# Changing a minibinder for translation initiation factor 1A, residue by residue

The target is translation initiation factor 1A.

Target sequence: MGGRKPRGRGRSRGKGKKKGARPQLSKEEERRRIRMPRESEGEVLGVVLGLMGGSRMKVACKDGKERMCRIPGKLRNRVWVREGDVVIVRKWEIEGDKKGDVIWRYWPLQARILKEEGHI

Starting binder sequence: SKDELVAELLKDNMDRLHLFPNKSPEKYKEMMKLQVKDHFPYEDIDYAKHFKMADETVEEYLAQ

Folding the sequences together gives this model.
């Protein structure tokens, strides 16, 4: 036995980090199920200011810009938006500062968590 | 608890069904079940429980 113990190297098997987190639901794990905007995909959080008819709405986005948005046809029966909802906007490639698609709507519990954490 | 979260989701979505007028009861139930799947995607869905809750929510809406 040199001067070293076999369990002194990084993540040894004797006392490694617990791997049984599956049966535990922490507040952080519940938080992680909340979908977040992907900046690399042109996504930004927003709050719906008003419905304009024809699946169009004005959205006040976190980046400080107000956008005229629509719900894409493939999502029209899955994204159920009204005034005051917190949403994810995907900016258009053309006129992205002014226009976007609404691709996700947070239900009230999720919106409250996002507000409490300062995301909106 | 998960059952309470699903019930809260379904109640919120019941208040939004008027945004989709003139759908059949079957279509409303299909749409409501998709809401459960979209918002709880990493959990196994108990089709006998949570989808039944979704159907009952639609029935409540239609009875109004």
């Amino acid at each position: 036995m040199g001067g070293r113990k076999p369990r002194g190297r990084g993540r040894s098997r004797g006392k490694g980090k617990k791997k049984g987190a599956r049966p535990q639901l922490s507040k952080e794990e519940e938080r992680r199920r909340i979908r977040m905007p992907r900046e690399s995909e042109g996504e930004v959080l927003g709050v719906v200011l008003g419905l304009m008819g024809g699946s169009r709405m004005k959205v006040a986005c976190k980046d400080g810009k107000e956008r005229m948005c629509r719900i894409p046809g493939k999502l029209r029966n899955r994204v159920w938006v009204r005034e005051g909802d917190v949403v994810i906007v995907r900016k258009w490639e053309i006129e992205g500062d002014k226009k976007g698609d609404v691709i996700w709507r947070y239900w009230p519990l999720q919106a409250r968590i996002l507000k409490e954490e300062g995301h909106i | 608890s998960k059952d309470e979260l699903v019930a809260e989701l379904l109640k919120d979505n019941m208040d939004r069904l008027h945004l989709f007028p003139n759908k059949s009861p079957e279509k409303y139930k299909e749409m409501m079940k998709l809401q459960v799947k979209d918002h709880f995607p990493y959990e196994d869905i108990d089709y006998a429980k949570h989808f039944k809750m979704a159907d009952e929510t639609v029935e409540e809406y239609l009875a109004q």

All structures and binding outcomes here are computed predictions, not measurements.

## Asn13Lys

In the binder's first helix, Asn13 rests against the target's Trp80 and hydrogen-bonds to its Arg105. What happens when lysine takes its place?

The change is predicted to diminish binding, so the starting design remains the running best. Lys13 still touches Trp80, but the hydrogen bond gives way to a positive charge beside Arg105, which probably repels it. The binder's Leu5 and His39 also lose contacts.

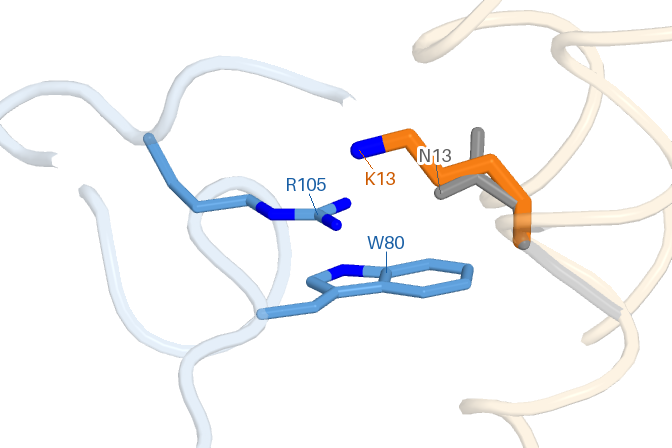
Asn13Lys beside Trp80 and Arg105, with the old side chain in gray, the new one in orange and target residues in blue. Here and below, any dashes link polar atoms that lie close in one sampled model; the text goes by what most predictions agree on, which may be fewer bonds.

## Asn13Arg

Can arginine, with its many hydrogen-bond donors, stand in for Asn13 against the target's Trp80 and Arg105?

The predicted effect is strongly negative, and the mutant is dropped. No reliable binding arrangement emerges. Like lysine, arginine is long and positive, which suggests that a small, neutral side chain better suits this spot beside Arg105.

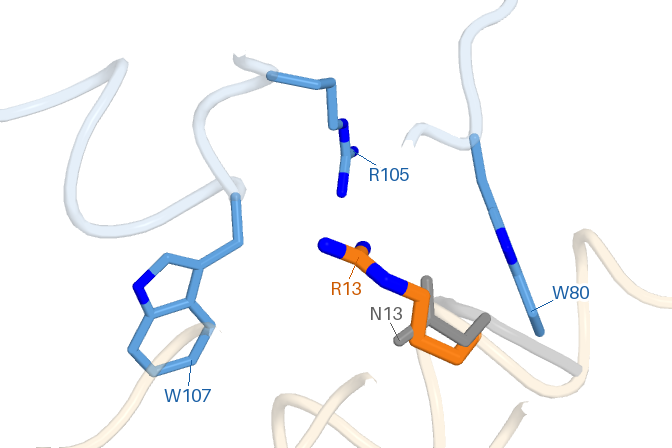
Asn13Arg with the target's Trp80, Arg105 and Trp107.

## Arg16Asp

The binder's Arg16, in the first helix, hydrogen-bonds to the backbone of the target's Trp80 and forms a salt bridge with its Asp85. It also lies against Trp80 and two positive target residues, Arg82 and Arg105. How does reversing its charge play out?

This mutant is expected to be a much weaker binder and is set aside. Asp16 touches Trp80 and pairs with Arg82, but the backbone bond and the Asp85 bridge vanish, as does the bridge from the binder's Asp12 to Arg105. The new pairing apparently cannot replace that network.

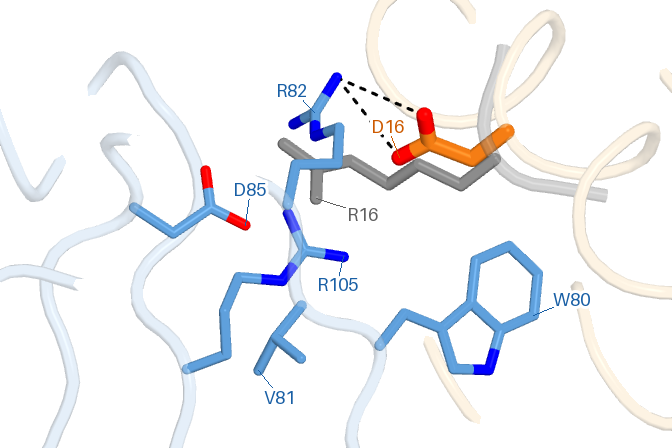
Arg16Asp among the target's Trp80, Val81, Arg82, Asp85 and Arg105.

## Phe20Thr

From the loop after the binder's first helix, Phe20 leans on the target's Trp80. What does the smaller, more polar threonine do here?

It is predicted to diminish binding, and Phe20 stays. Thr20 still reaches Trp80, and the binder's Asn13 gains a hydrogen bond to it. However, the binder's Leu17 loses touch with Trp80, and its Asp15 and Arg16 lose hydrogen bonds. The phenyl ring may help seat the tryptophan among these neighbours.

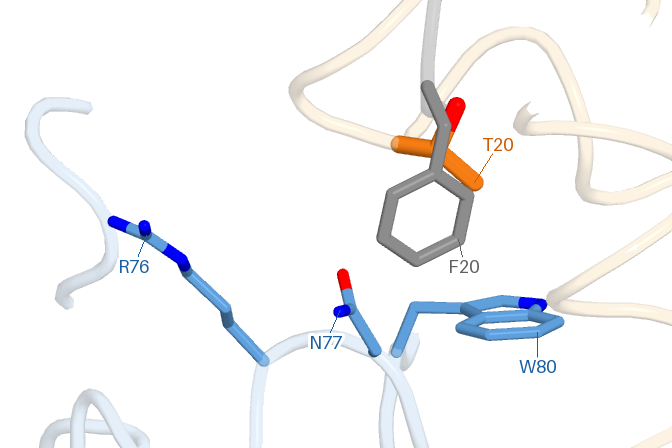
Phe20Thr near the target's Arg76, Asn77 and Trp80.

## Arg16Ala

What if Arg16, which touches the target's Trp80, Arg82, Asp85 and Arg105, is trimmed to alanine?

Predicted binding diminishes sharply, so the change is discarded. The binder finds no dependable position on the target. Alanine removes any repulsion from the target's arginines, but losing the salt bridge and hydrogen bond presumably costs far more.

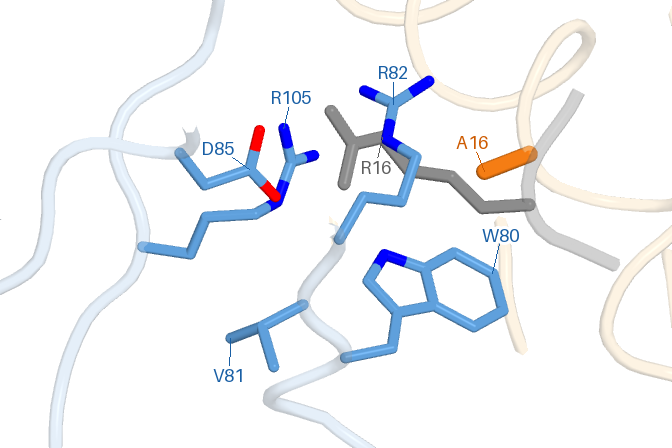
Arg16Ala with the target's Trp80, Val81, Arg82, Asp85 and Arg105.

## Lys23Glu

Lys23 sits in a binder loop and has no lasting contact with the target. Does a negative glutamate there make a difference?

The predicted effect is about neutral, and the running best keeps its lysine. Glu23 finds no steady partner either, which may be why the charge matters little in this design.

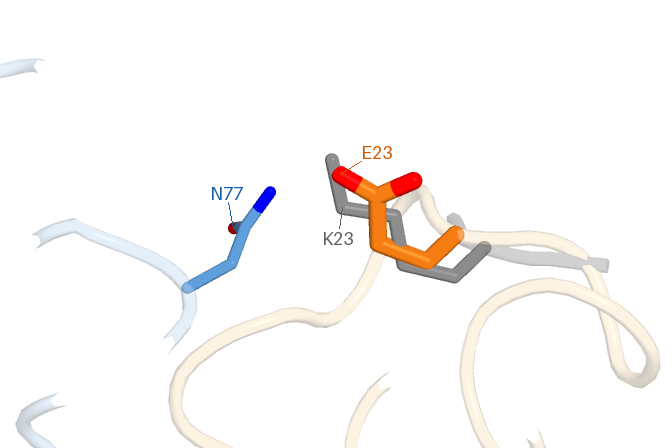
Lys23Glu with the target's Asn77.

## Arg16Lys

Lysine shares the positive charge of Arg16 but has a different tip. How does it fare at a position that bridges to the target's Asp85 and bonds to the backbone of its Trp80?

A much weaker binder is expected, and arginine stays. Lys16 keeps the salt bridge and still lies against the target's Trp80, Arg82 and Arg105, but the backbone hydrogen bond is missing. Charge alone seems insufficient: arginine's broad guanidinium group can serve both partners at once.

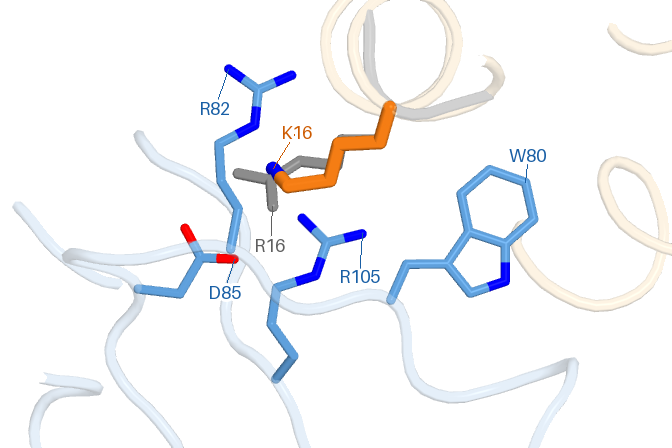
Arg16Lys beside the target's Trp80, Arg82, Asp85 and Arg105, with the old binder overlaid on the new pose.

## Ala48Glu

Ala48, in the binder's third helix, makes no regular contact with the target. What comes of putting glutamate there?

The change is predicted to boost binding, and this mutant becomes the running best. Glu48 does not engage the target either, and a backbone hydrogen bond between the binder's Asp15 and the target's Arg82 disappears, so the contacts do not explain the gain. Long-range attraction to a target rich in arginine and lysine is one possibility.

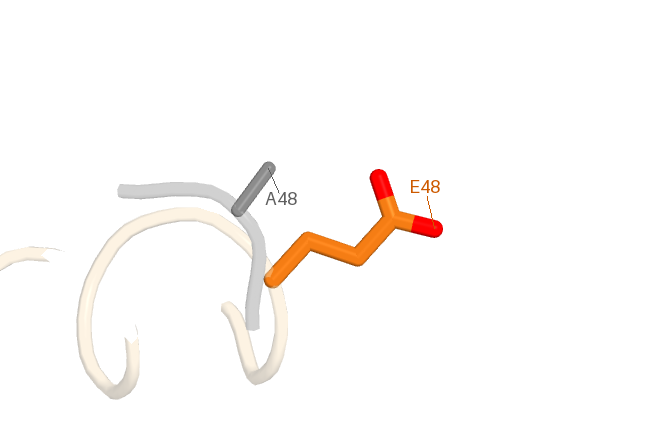
Ala48Glu, with no target residue near enough to draw.

## Glu8Tyr

In the binder's first helix, Glu8 lies against the target's Trp107. How does an aromatic tyrosine do beside that ring?

The predicted effect is strongly negative, and Glu8 is retained. The modelled complex is too uncertain to read contacts from. Added bulk or the loss of a negative charge could be responsible.

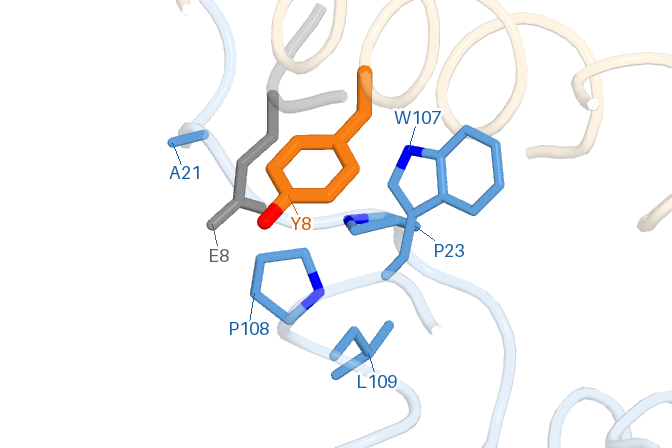
Glu8Tyr with the target's Ala21, Pro23, Trp107, Pro108 and Leu109.

## Leu9Phe

The next binder residue, Leu9, also touches the target's Trp107. What follows when it becomes phenylalanine, still hydrophobic but larger and flatter?

This change is predicted to diminish binding greatly and is not kept. Phe9 maintains the Trp107 contact, and the binder's Gln35 now rests on the target's Arg78, but a salt bridge from the binder's Asp44 to the target's Arg33 is lost. In this design, fitting the ring may disturb other parts of the interface.

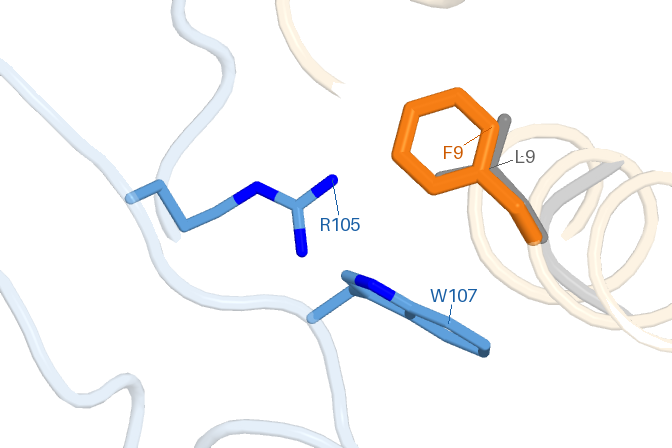
Leu9Phe beside the target's Arg105 and Trp107.

## Leu19Gln

At the end of the binder's first helix, Leu19 only grazes the target's Trp80, Val81 and Arg82. What does polar glutamine do in its place?

The mutant is expected to be a far weaker binder, so leucine stays. No convincing bound arrangement is found. Leucine's light contacts hardly explain so large a drop, though it may help shield the area around Trp80 from water.

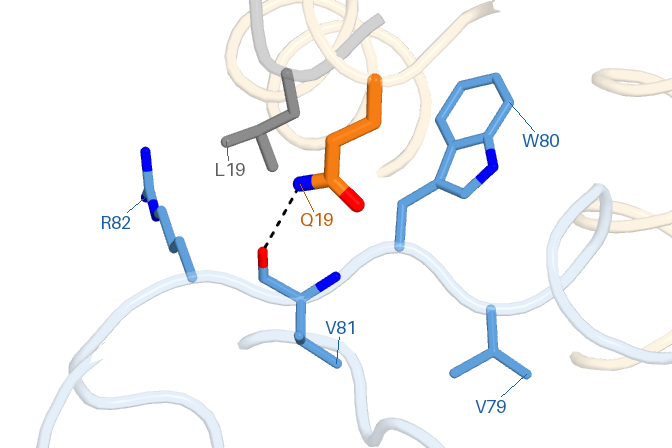
Leu19Gln near the target's Val79, Trp80, Val81 and Arg82.

## Asp3Glu

Asp3, early in the binder's first helix, has no persistent target contact. Does it matter if glutamate lengthens it by one carbon and keeps the charge?

The predicted effect is large and negative, and the change is rejected. The binder can no longer be placed with confidence, and the contacts offer no explanation.

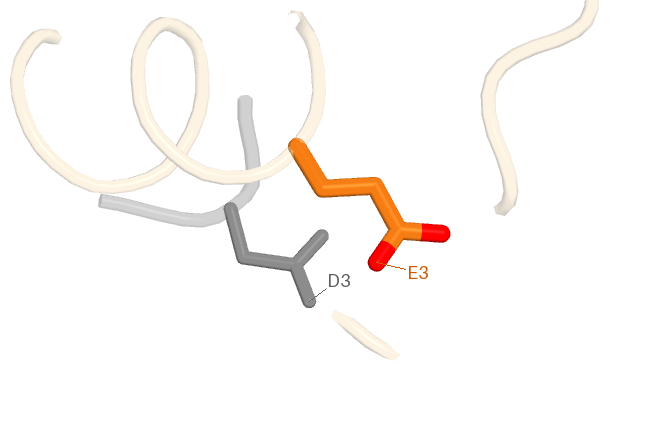
Asp3Glu, with no target residue within drawing range.

## Arg16Leu

Besides its polar bonds, Arg16 presses against the target's Trp80, Arg82 and Arg105. Can hydrophobic leucine serve there?

Leucine is predicted to diminish binding severely and is not adopted. It yields no trustworthy complex. Aspartate, alanine, lysine and leucine all fall well short, probably because none reaches both the target's Asp85 and its Trp80 backbone as arginine does.

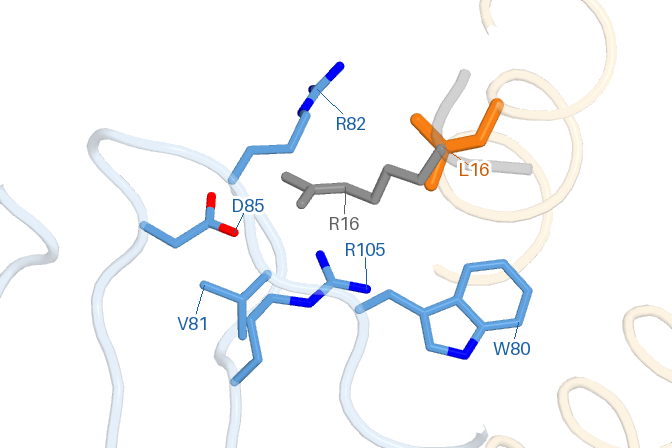
Arg16Leu overlaid on the earlier pose, with the target's Trp80, Val81, Arg82, Asp85 and Arg105.

## Asp12Ser

From the binder's first helix, Asp12 forms a salt bridge with the target's Arg105 and touches its Pro108. How does a small, neutral serine compare?

Serine makes for a much weaker predicted binder, so Asp12 remains. The mutant has no well-defined placement on the target. A hydroxyl cannot form a salt bridge, and the negative charge may also offset the repulsion between Arg105 and the binder's Arg16.

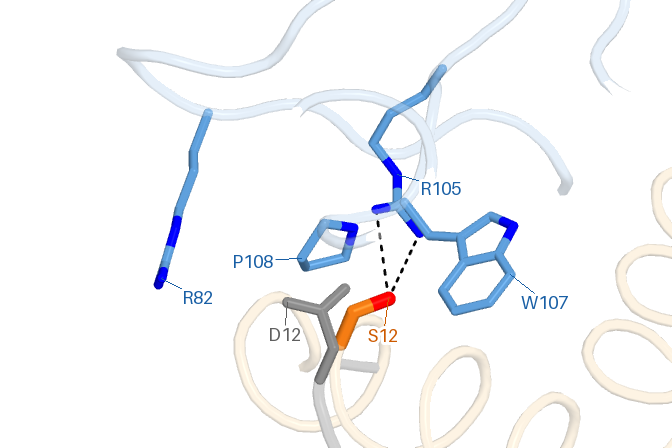
Asp12Ser with the target's Arg82, Arg105, Trp107 and Pro108.

## Tyr28Leu

Tyr28 belongs to the binder's second helix and has no stable contact with the target. What is the effect of exchanging it for leucine?

The predicted effect is positive, and the running best now carries Ala48Glu + Tyr28Leu. Leu28 has no steady target partner either, but the binder's Leu19 now settles against the target's Trp80. The benefit is probably indirect, perhaps through a small adjustment in how the binder's helices fit together.

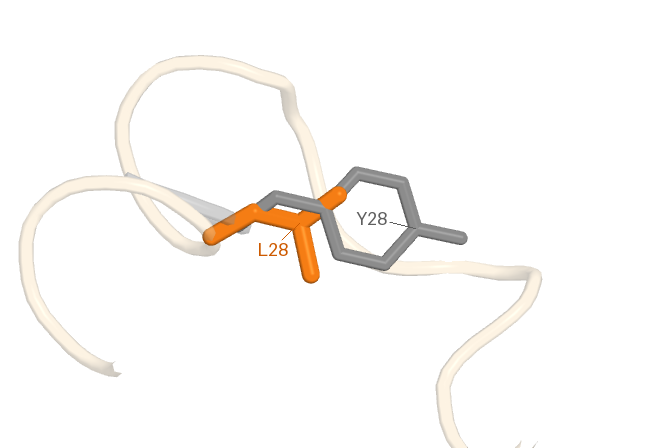
Tyr28Leu, with no target residue close enough to show.

## Lys23Glu on the Ala48Glu + Tyr28Leu design

In this running best, the loop residue Lys23 brushes the target's Asn77. How does glutamate fare in this setting?

Here it is predicted to diminish binding, and lysine stays. Glu23 forms a salt bridge with the target's Arg76, so the contacts do not account for the decline. The change helps in neither design, a reminder that a new salt bridge need not improve the whole interface.

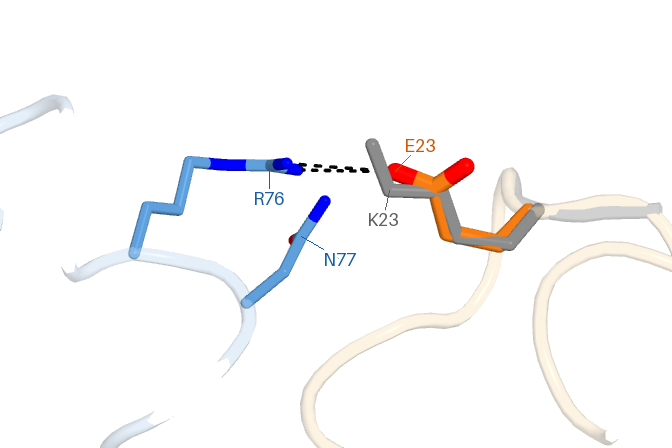
Lys23Glu beside the target's Arg76 and Asn77.

## Glu8Tyr on the Ala48Glu + Tyr28Leu design

The binder's Glu8 still rests on the target's Trp107. What does tyrosine do now that the binder has Leu28?

The mutant is expected to be a weaker binder and is left behind. The binder shifts, with Tyr8 touching the target's Trp107 and Pro23, and its Leu5 also reaching Pro23. Meanwhile its Leu34 leaves the target's Arg78, and its Gln35 loses a hydrogen bond to the target's Arg105. In both designs, tyrosine seems to unsettle how the binder sits.

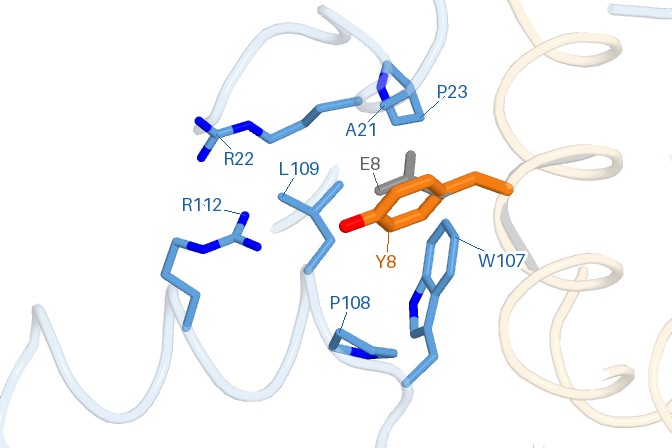
Glu8Tyr with target residues including Pro23, Trp107 and Pro108, the old binder overlaid on the new pose.

## Leu9Phe on the Ala48Glu + Tyr28Leu design

The binder's Leu9 likewise remains against the target's Trp107. How does phenylalanine fare there alongside the binder's Leu28?

This time it is predicted to boost binding, and it joins the running best. Phe9 lies on Trp107, while the binder's His39 and Phe40 lose contact with that ring and its Phe20 gains the target's Asn77. The bridge from the binder's Asp44 to the target's Arg33 survives. Only Tyr28Leu separates this mutant from the earlier Leu9Phe, so the smaller residue at 28 may let the binder accommodate the ring.

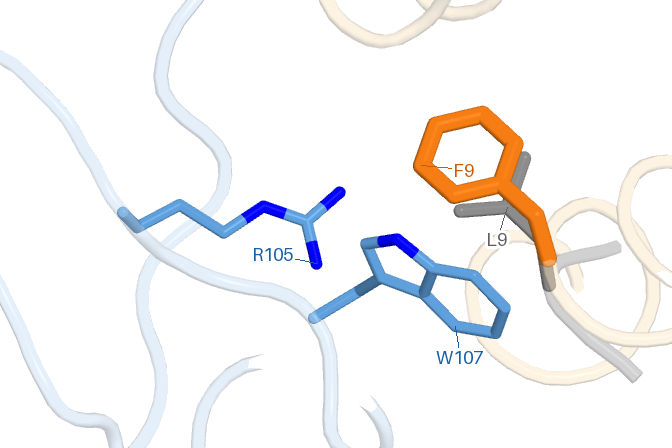
Leu9Phe with the target's Arg105 and Trp107.

## What this target wants from a binder

The overall best design carries Leu9Phe + Tyr28Leu + Ala48Glu. It is expected to be a much stronger binder than the starting design, and its interface is predicted with confidence.

Final binder sequence: SKDELVAEFLKDNMDRLHLFPNKSPEKLKEMMKLQVKDHFPYEDIDYEKHFKMADETVEEYLAQ

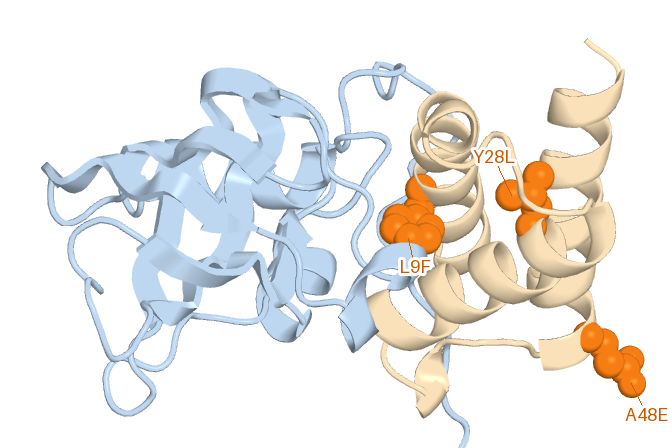
The whole final complex, with the target in pale blue, the binder in pale orange and the side chains of Leu9Phe + Tyr28Leu + Ala48Glu as orange spheres.

The predictions favor a largely hydrophobic cradle for the target's Trp80, built from the binder's Leu17, Leu19, Phe20, Met31 and Met32. Beside it, they favor precise polar side chains on the binder: arginine at 16 for the target's Asp85 and Trp80 backbone, and aspartate at 12 and neutral asparagine at 13 for its Arg105.

Against the target's Trp107, they prefer glutamate to tyrosine at binder position 8, and phenylalanine at 9 only once position 28 is leucine. Glutamate at 48 helps without a steady contact. The binder's Leu34, Gln35 and Asp38 meet the target's Arg78, its His39 meets the target's Trp104, and its Pro41 and Asp44 meet the target's Arg33, though no mutant tests those positions.

The predictions argue against a positive charge at binder position 13, losing the charge at 12, polar replacements at 19 or 20, and even lysine at 16. They also caution against assuming that a mild change away from the interface, such as Asp3Glu, is harmless, or that a change behaves the same way once another part of the binder is different.